Student: The target is a bacterial YCII-related domain-containing protein: MVPEKQLFIVVRRYGPPYDAERALEAQSEWEAHRVFMNALEAEGIVRLGGPLEGAGEVLLVFRAAEAEEIEQWLANDPWTRSGILSTTRIVPWNLRIGKIA

The starting nanobody, numbered sequentially along its chain, is: QVQLVESGGGVVQPGRSLRLSCAASGSTGRLILMGWYRQAPGKQRELVASIASSGGDTNYADSVKGRFTISRDNSKNTMYLQMNSLKPEDTAVYYCYAQRRYRLSPLTYEFPDYWGQGTQVTVSS

This is the structural model for those sequences.
């Protein structure tokens, strides 16, 4: 039996290597991170994503069968490997209002 | 929860070696990642090396590849960093780091992290 894909809310936090004095695009390995996340979006794995203003956090919406897949995909993010981002929470999300394209 | 205690820091001459240890205690089940960060004066704390709970997946900062080796003894809940060919640029406080996977409810996961207090490594003539 193949598990059905569902939506997950994924929260990530900026870690110590993140330089709050510099723009997001000026952080170490920004381009590699951007390309990685864009590839996940292009494959339909990441549906939505962006920083939460003023919170030091990033919100992502993933489509996956289970949380372990999300952990495995994000392990390959250059910013996971450098510690600029770490995942703090993964939770299934039942979308009741609105649509994801 | 989880306490992390570093040991093995000290003062050494360039080219010499040191081995850092980090002993984890408390609720150490489900530690999914352990690693070492360092912070030199006036610089941001950076990830030096990390190792997954499976023991096979390691990650190193470019500046230490080929010189540092991270390893983990799960039976002792201890992580090691072997630092060879030390350079003055390696001078920093080294912090042990761990991340746990915690199931808050049947559908919700959290990943709390833990830090040691740090151990000084100084590489100078």
């Amino acid at each position: 039996m193949v598990p059905e894909k569902q939506l997950f809310i994924v929260v990530r936090r900026y870690g110590p290597p993140y330089d709050a004095e510099r723009a997001l695009e000026a952080q170490s390995e920004w381009e590699a991170h951007r390309v990685f996340m864009n590839a996940l979006e292009a494959e339909g794995i990441v549906r939505l994503g962006g920083p939460l203003e003023g919170a030091g956090e990033v919100l992502l919406v993933f489509r996956a069968a289970e949380a372990e897949e999300i952990e495995q995909w994000l392990a390959n993010d250059p910013w996971t490997r450098s510690g600029i981002l770490s995942t703090t929470r993964i939770v299934p999300w039942n979308l009741r209002i609105g649509k994801i394209a | 929860q989880v306490q992390l205690v570093e040991s093995g820091g000290g003062v050494v001459q360039p080219g010499r070696s040191l081995r850092l240890s980090c002993a984890a205690s408390g609720s150490t089940g489900r530690l999914i990642l352990m690693g070492w960060y360092r912070q030199a004066p006036g610089k941001q704390r950076e990830l030096v090396a990390s190792i997954a709970s499976s023991g096979g997946d390691t990650n190193y900062a470019d500046s230490v590849k080929g010189r540092f080796t991270i390893s983990r003894d799960n039976s002792k809940n201890t992580m090691y960093l072997q630092m060879n060919s030390l350079k003055p640029e390696d001078t920093a406080v080294y912090y042990c780091y761990a991340q746990r996977r915690y199931r808050l409810s049947p559908l919700t996961y959290e990943f709390p992290d833990y830090w040691g207090q740090g151990t000084q490594v100084t590489v100078s003539s």

Tutor: All structures and binding effects here are computed predictions, with no experimental measurement behind them.

Student: The first candidate is T108L, in the binder's CDR3 loop, where Thr108 rests against target Val91. True or false: it would be predicted to outperform the starting design.

Tutor: False, it is predicted to do far worse, with no reliable bound pose. Leucine seems a natural partner for valine, and the contacts don't explain the loss. The starting design remains the incumbent.

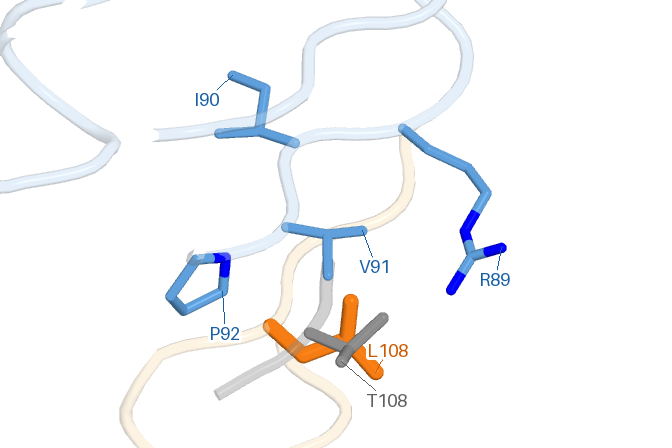
T108L is shown near target Val91, with the old side chain gray, the new one orange and target residues blue. In every panel, a dashed line is a polar contact in that particular model; the discussion ignores those that don't recur across predictions.

Student: Next come I32L and R101L. In CDR1, Ile32 only grazes target Glu71, while CDR3's Arg101 forms salt bridges with target Glu68 and Glu71. What are they likely to do to predicted binding?

Tutor: Likely diminish it sharply, and no convincing complex emerges. Leucine cannot pair with those acidic helix residues, a plausible cause, though I32L may contribute.

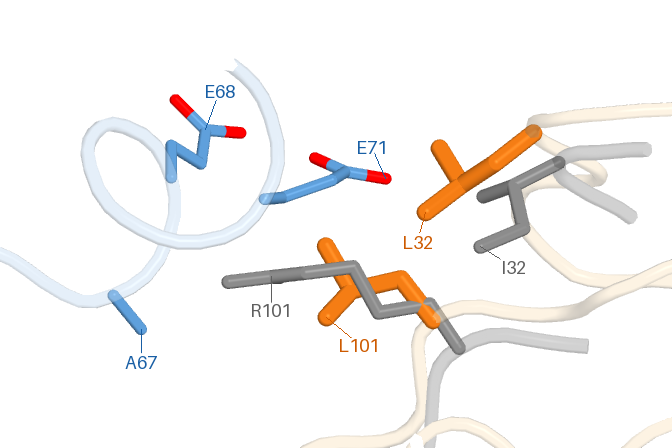
I32L and R101L are shown with target Glu68 and Glu71.

Student: In CDR3, Leu107 leans on target Pro92. Does L107N enhance predicted binding?

Tutor: Yes, greatly, and this candidate becomes the incumbent. Asn107 keeps the Pro92 contact, adds packing against target Phe8 and hydrogen-bonds to the backbone of target Ala67. Its amide probably anchors the loop in a way leucine's hydrocarbon cannot.

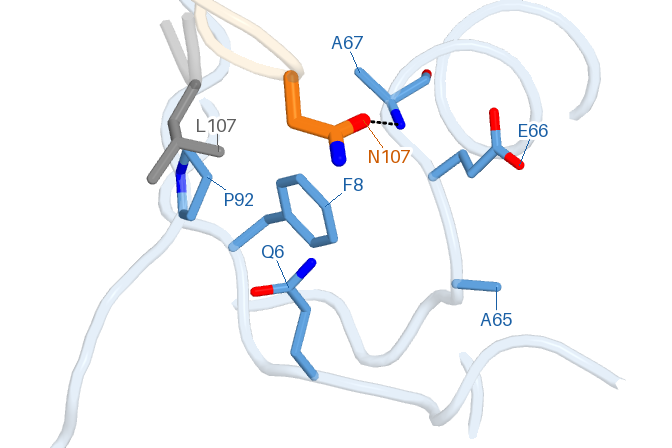
L107N is shown with target Phe8, Ala67 and Pro92.

Student: Take Q99T with E110D, both in CDR3. Gln99 hydrogen-bonds to the backbone of target Thr87, and Glu110 brushes target Thr88 and Arg89. True or false: this candidate would beat the incumbent in predicted binding.

Tutor: False, it falls far behind and has no dependable pose. Both swaps shorten a side chain, perhaps leaving the target's strand out of reach, but their effects can't be separated.

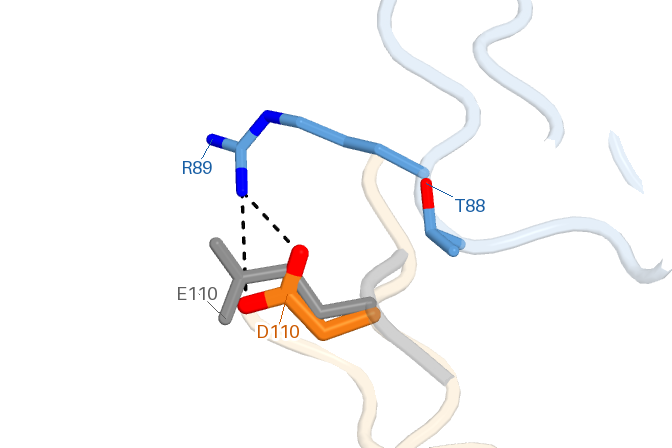
E110D is shown with target Thr88 and Arg89.

Student: Now F111V with D113E, again in CDR3. Phe111 packs against target Glu71, Thr87, Thr88 and Ile90, with a backbone hydrogen bond to Thr88. Asp113 forms a salt bridge with target Arg13. What's the likely effect?

Tutor: They are predicted to diminish binding greatly, with no trustworthy pose. Valine may be too small to span helix and strand as the ring does, although the longer acid at 113 could share the blame.

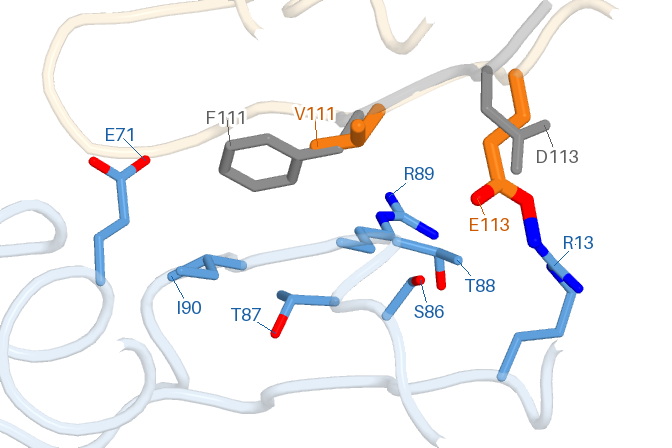
F111V and D113E are shown with target Arg13, Glu71, Thr88 and Ile90.

Student: Does D113Y alone, replacing that partner of target Arg13, enhance modelled binding?

Tutor: No, it reduces it. Tyr113 packs against and hydrogen-bonds to target Ser86, but the salt bridge disappears, as does the bond from the binder's framework Gln44 to the backbone of target Tyr18. The new contacts apparently don't cover those losses.

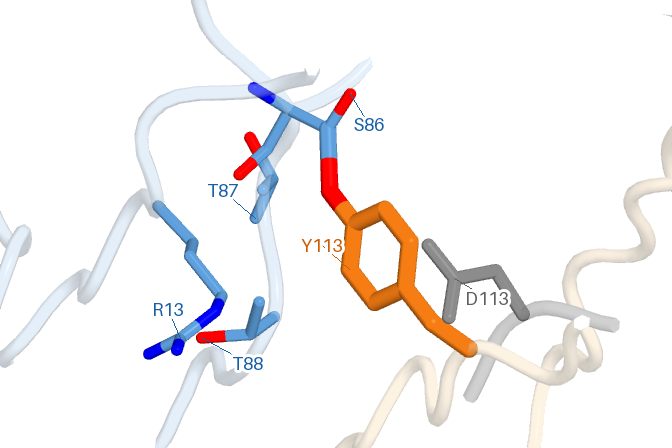
D113Y is shown with target Arg13 and Ser86.

Student: CDR3's Tyr109 touches target Ala67 and pairs backbone to backbone with target Ile90. True or false: Y109W would be expected to outperform the incumbent.

Tutor: False, it is expected to underperform. Trp109 keeps those contacts and spreads onto target Glu68, Glu71 and the rest of Ile90. However, binder Arg101 loses its salt bridge to Glu68 and its packing on Glu71, so the larger ring may be crowding a neighbour.

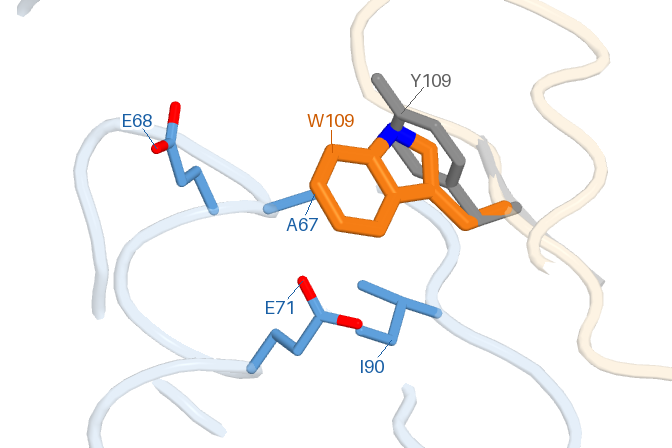
Y109W is shown with target Ala67, Glu68, Glu71 and Ile90.

Student: What's F111L likely to do, given that the ring lies between target Glu71 and the strand from Thr87 to Ile90?

Tutor: It is expected to diminish binding. Leu111 holds on to target Thr87 and Thr88 but no longer reaches Glu71 or Ile90. Binder Tyr109 picks those up, while Arg101 loses its Glu68 salt bridge and Glu71 packing. Leucine seems to fill this space less well than an aromatic ring.

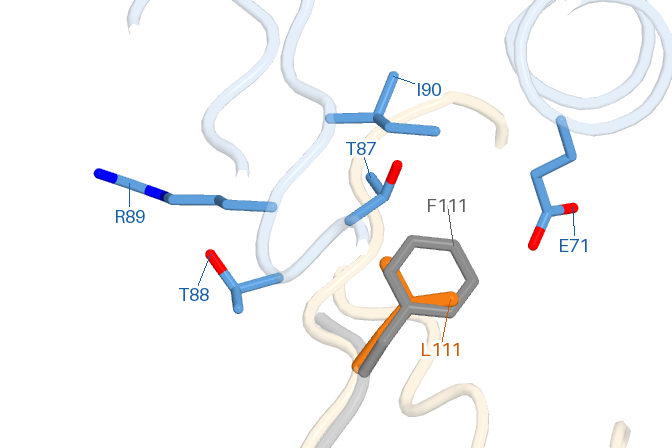
F111L is shown with target Glu71, Thr87, Thr88 and Ile90.

Student: Suppose F111L comes with Q99N, which changes the residue bonded to target Thr87's backbone. Does that pair enhance predicted binding?

Tutor: No, it reduces it drastically, leaving no credible pose. F111L alone is less damaging, so Q99N appears to add harm, perhaps because asparagine is too short to make that bond.

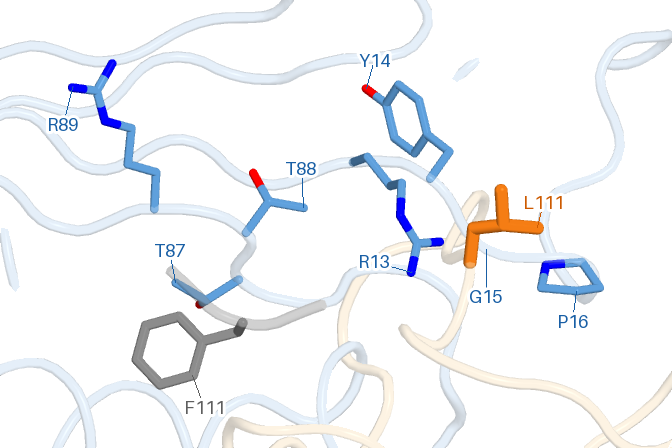
F111L is shown overlaid on the earlier design's pose, near target Thr87, Thr88 and Arg89.

Student: Consider F111Y with P112D. Phe111 sits against target Glu71 and the strand, while its CDR3 neighbour Pro112 has no lasting target contact. True or false: this candidate would be predicted to outperform the incumbent.

Tutor: True, and both swaps carry forward into the new incumbent. Tyr111 preserves the ring's packing and backbone bond and adds a hydrogen bond to target Glu71. Asp112 makes no consistent contact. Elsewhere in the binder, Tyr109 gains packing on target Glu71 and Ile90, Glu110 gains a salt bridge to target Arg89, and Arg101 loses its bridge to Glu68. The new hydroxyl is an appealing explanation, but Asp112 could also help by altering the loop.

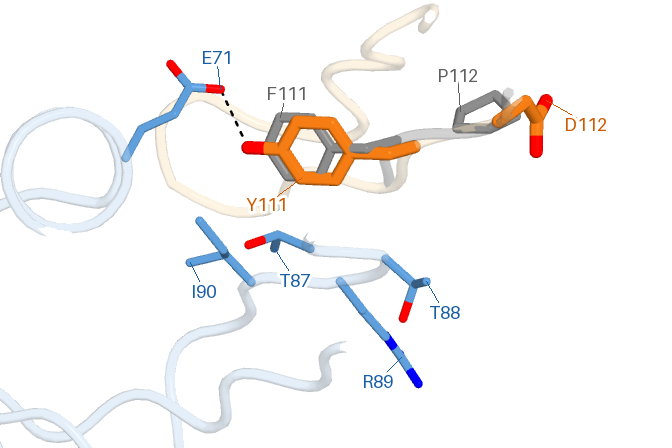
F111Y and P112D are shown with target Glu71, Thr88, Arg89 and Ile90.

Student: What are Y111W and D113E likely to do? Tyr111 has that bond to target Glu71, and Asp113 now only skims target Ser86.

Tutor: They are predicted to diminish binding. Trp111 packs broadly, reaching target Arg89 too, and Glu113 hydrogen-bonds to Ser86. Yet the hydrogen bond to Glu71 goes, and binder Tyr109 loses its packing on target Glu71 and Ile90. The bulkier ring may fit poorly, though neither swap is tested alone.

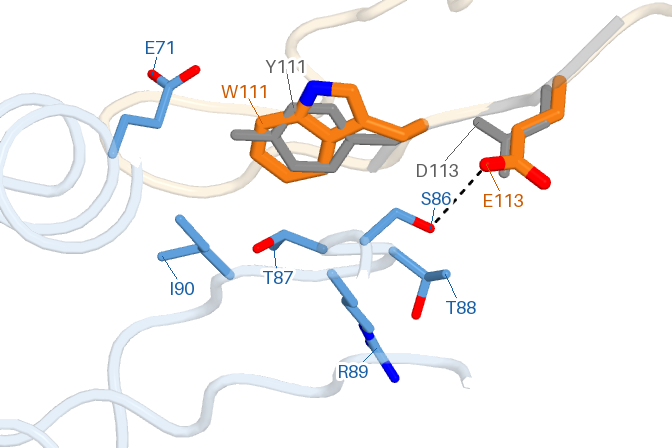
Y111W and D113E are shown with target Glu71, Ser86, Arg89 and Ile90.

Student: Thr108 touches target Val91, and Tyr109 covers target Ala67, Glu71 and Ile90. Does T108R with Y109M enhance computed binding?

Tutor: No, it is about unaltered, so the incumbent stays. Arg108 still touches Val91 but brings its positive charge close to target Arg89. Met109 keeps the backbone bond to Ile90 while trading packing there for target Glu68, and binder Arg103 gains a salt bridge to Glu68. Gains and losses may cancel. Since arginine fits at 108 here, size alone is unlikely to explain the T108L result.

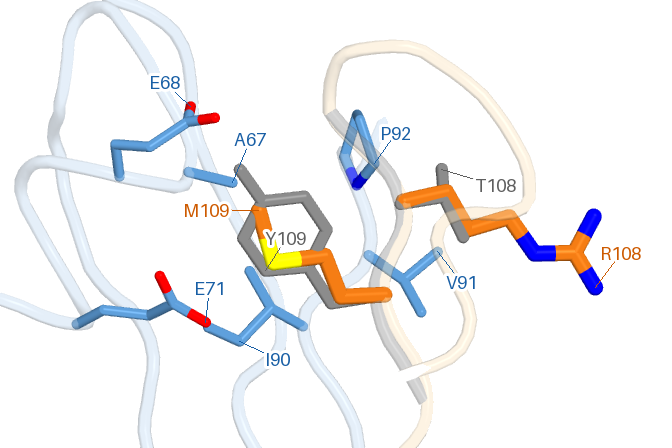
T108R and Y109M are shown with target Ala67, Glu68, Ile90 and Val91.

Student: Next is Q99N with T108V, where Gln99 bonds to target Thr87's backbone and Thr108 meets target Val91. True or false: it would outperform the incumbent in the predictions.

Tutor: False, it would underperform. Val108 maintains the Val91 contact, but Asn99 has no stable hold on the target, and binder Gln44 loses its bond to the backbone of target Pro16. Short reach at 99 is again a suspect, without clearing T108V.

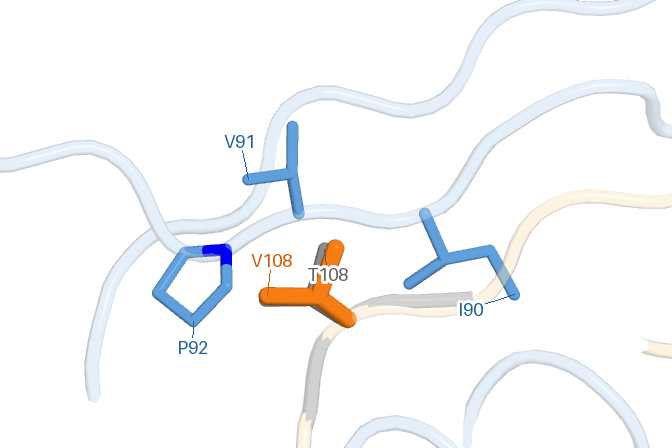
T108V is shown with target Ile90, Val91 and Pro92.

Student: What's Q99K likely to do to that link with target Thr87, and to modelled binding?

Tutor: Likely next to nothing, and Gln99 stays. Lys99 retains the backbone hydrogen bond and adds one to target Ser86, with no evident benefit. This suggests that the position needs a hydrogen-bond donor with enough reach, which glutamine and lysine both supply.

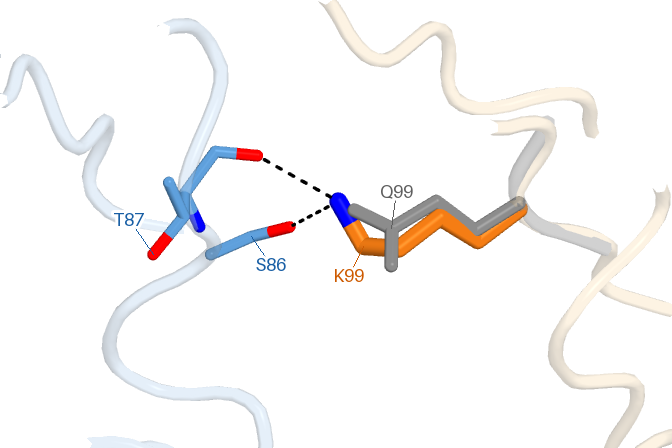
Q99K is shown with target Ser86 and Thr87.

Student: Tyr111 hydrogen-bonds to target Glu71 and lies along the target's strand. Does Y111K enhance predicted binding?

Tutor: No, it reduces it severely, and no reliable complex is found. Lysine could in principle pair with Glu71, but a flexible charged chain probably can't replace the ring's packing against Thr87, Thr88 and Ile90.

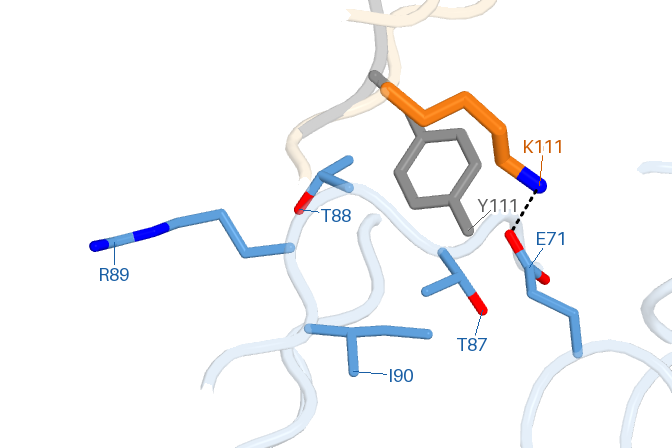
Y111K is shown with target Glu71, Thr87, Thr88 and Ile90.

Student: Now N107I with E110D. Asn107 nestles among target Phe8, Glu66, Ala67 and Pro92, bonding to Ala67's backbone, and Glu110 pairs with target Arg89. True or false: this would be expected to beat the incumbent.

Tutor: False, it is expected to do far worse, without a convincing pose. Isoleucine's side chain cannot hydrogen-bond, and aspartate may fall short of Arg89. Either or both could be responsible.

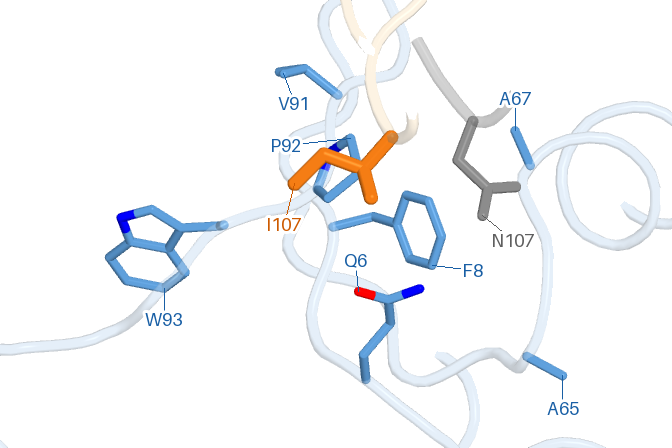
N107I is shown overlaid on the earlier design's pose, near target Phe8, Ala67 and Pro92.

Student: What are R101H and D113P likely to do? Arg101 packs against target Glu71 and forms a salt bridge with it, while Asp113 hardly meets target Ser86.

Tutor: They are expected to diminish binding greatly, with no dependable pose. Histidine is shorter and mostly uncharged, so it may lose the salt bridge, while proline restricts the backbone and could distort CDR3. The pair doesn't reveal which matters more.

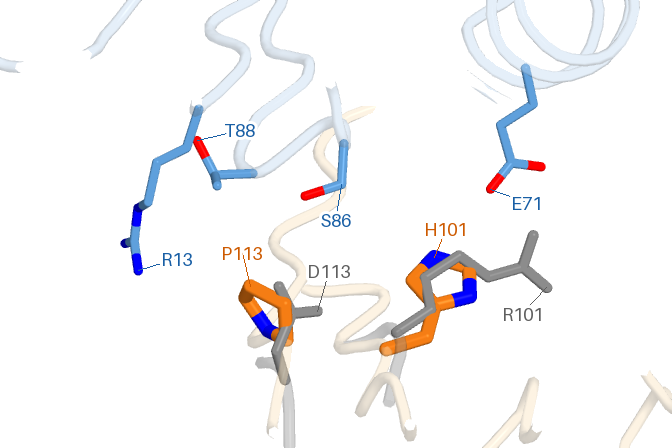
R101H and D113P are shown with target Arg13, Glu71 and Ser86.

Student: Arg101 and Tyr111 both engage target Glu71, through a salt bridge and a hydrogen bond respectively. Does R101K with Y111H enhance modelled binding?

Tutor: No, it reduces it steeply, and the pose is uncertain. Lysine keeps the charge but lacks arginine's broad, flat tip, and histidine offers a smaller ring with less reach. Together they may loosen the hold on Glu71, though neither is isolated.

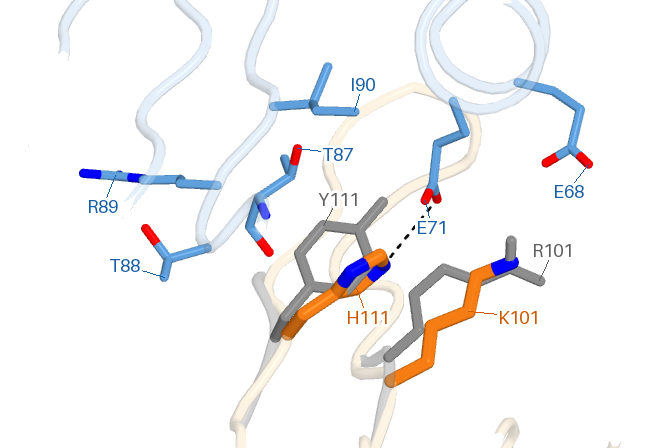
R101K and Y111H are shown with target Glu68, Glu71, Thr88 and Ile90.

Student: Which design comes out best overall?

Tutor: The one carrying L107N, F111Y and P112D, which has a confidently modelled interface and is predicted to bind far better than the start: QVQLVESGGGVVQPGRSLRLSCAASGSTGRLILMGWYRQAPGKQRELVASIASSGGDTNYADSVKGRFTISRDNSKNTMYLQMNSLKPEDTAVYYCYAQRRYRLSPNTYEYDDYWGQGTQVTVSS

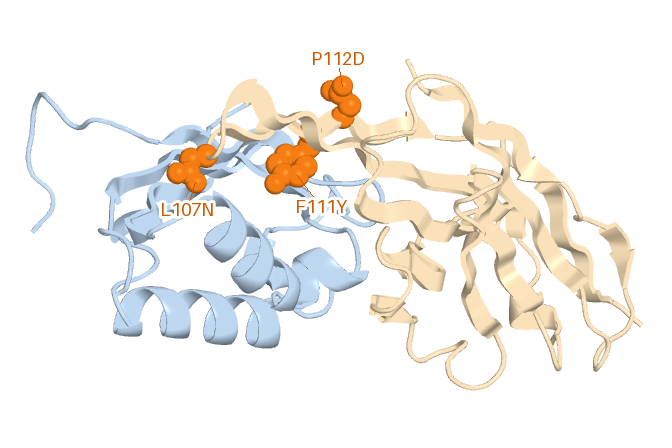
The whole final complex is shown with the target pale blue, the binder pale orange and the side chains that differ from the start as orange spheres.

Student: So what does this target want from a binder?

Tutor: The predictions favor a CDR3 laid along the target's strand, with binder positions 109 and 111 pairing backbones with target Ile90 and Thr88. They favor a small polar amide at 107 to reach target Ala67's backbone, and a six-membered aromatic ring at 111, best as tyrosine bonded to target Glu71 and accompanied by Asp112.

Around these, the best design has a long donor at 99 for target Thr87, arginine at 101 for Glu71 and glutamate at 110 for Arg89, though the last two are only changed alongside other swaps. Its other contacts go untested: framework Tyr37, Gln44, Arg45 and Trp115 meet the target's loop from Pro16 to Asp19, while Leu47 and CDR2's Asn59 meet target Ser82 and Arg81.

The predictions argue against leucine at 107 or 108, tryptophan at 109, tyrosine at 113 and non-aromatic residues at 111, and, less certainly, against tryptophan at 111 or shorter side chains at 99 and 110. Extra contacts from a bigger side chain are no reason to expect tighter binding when its neighbours lose theirs.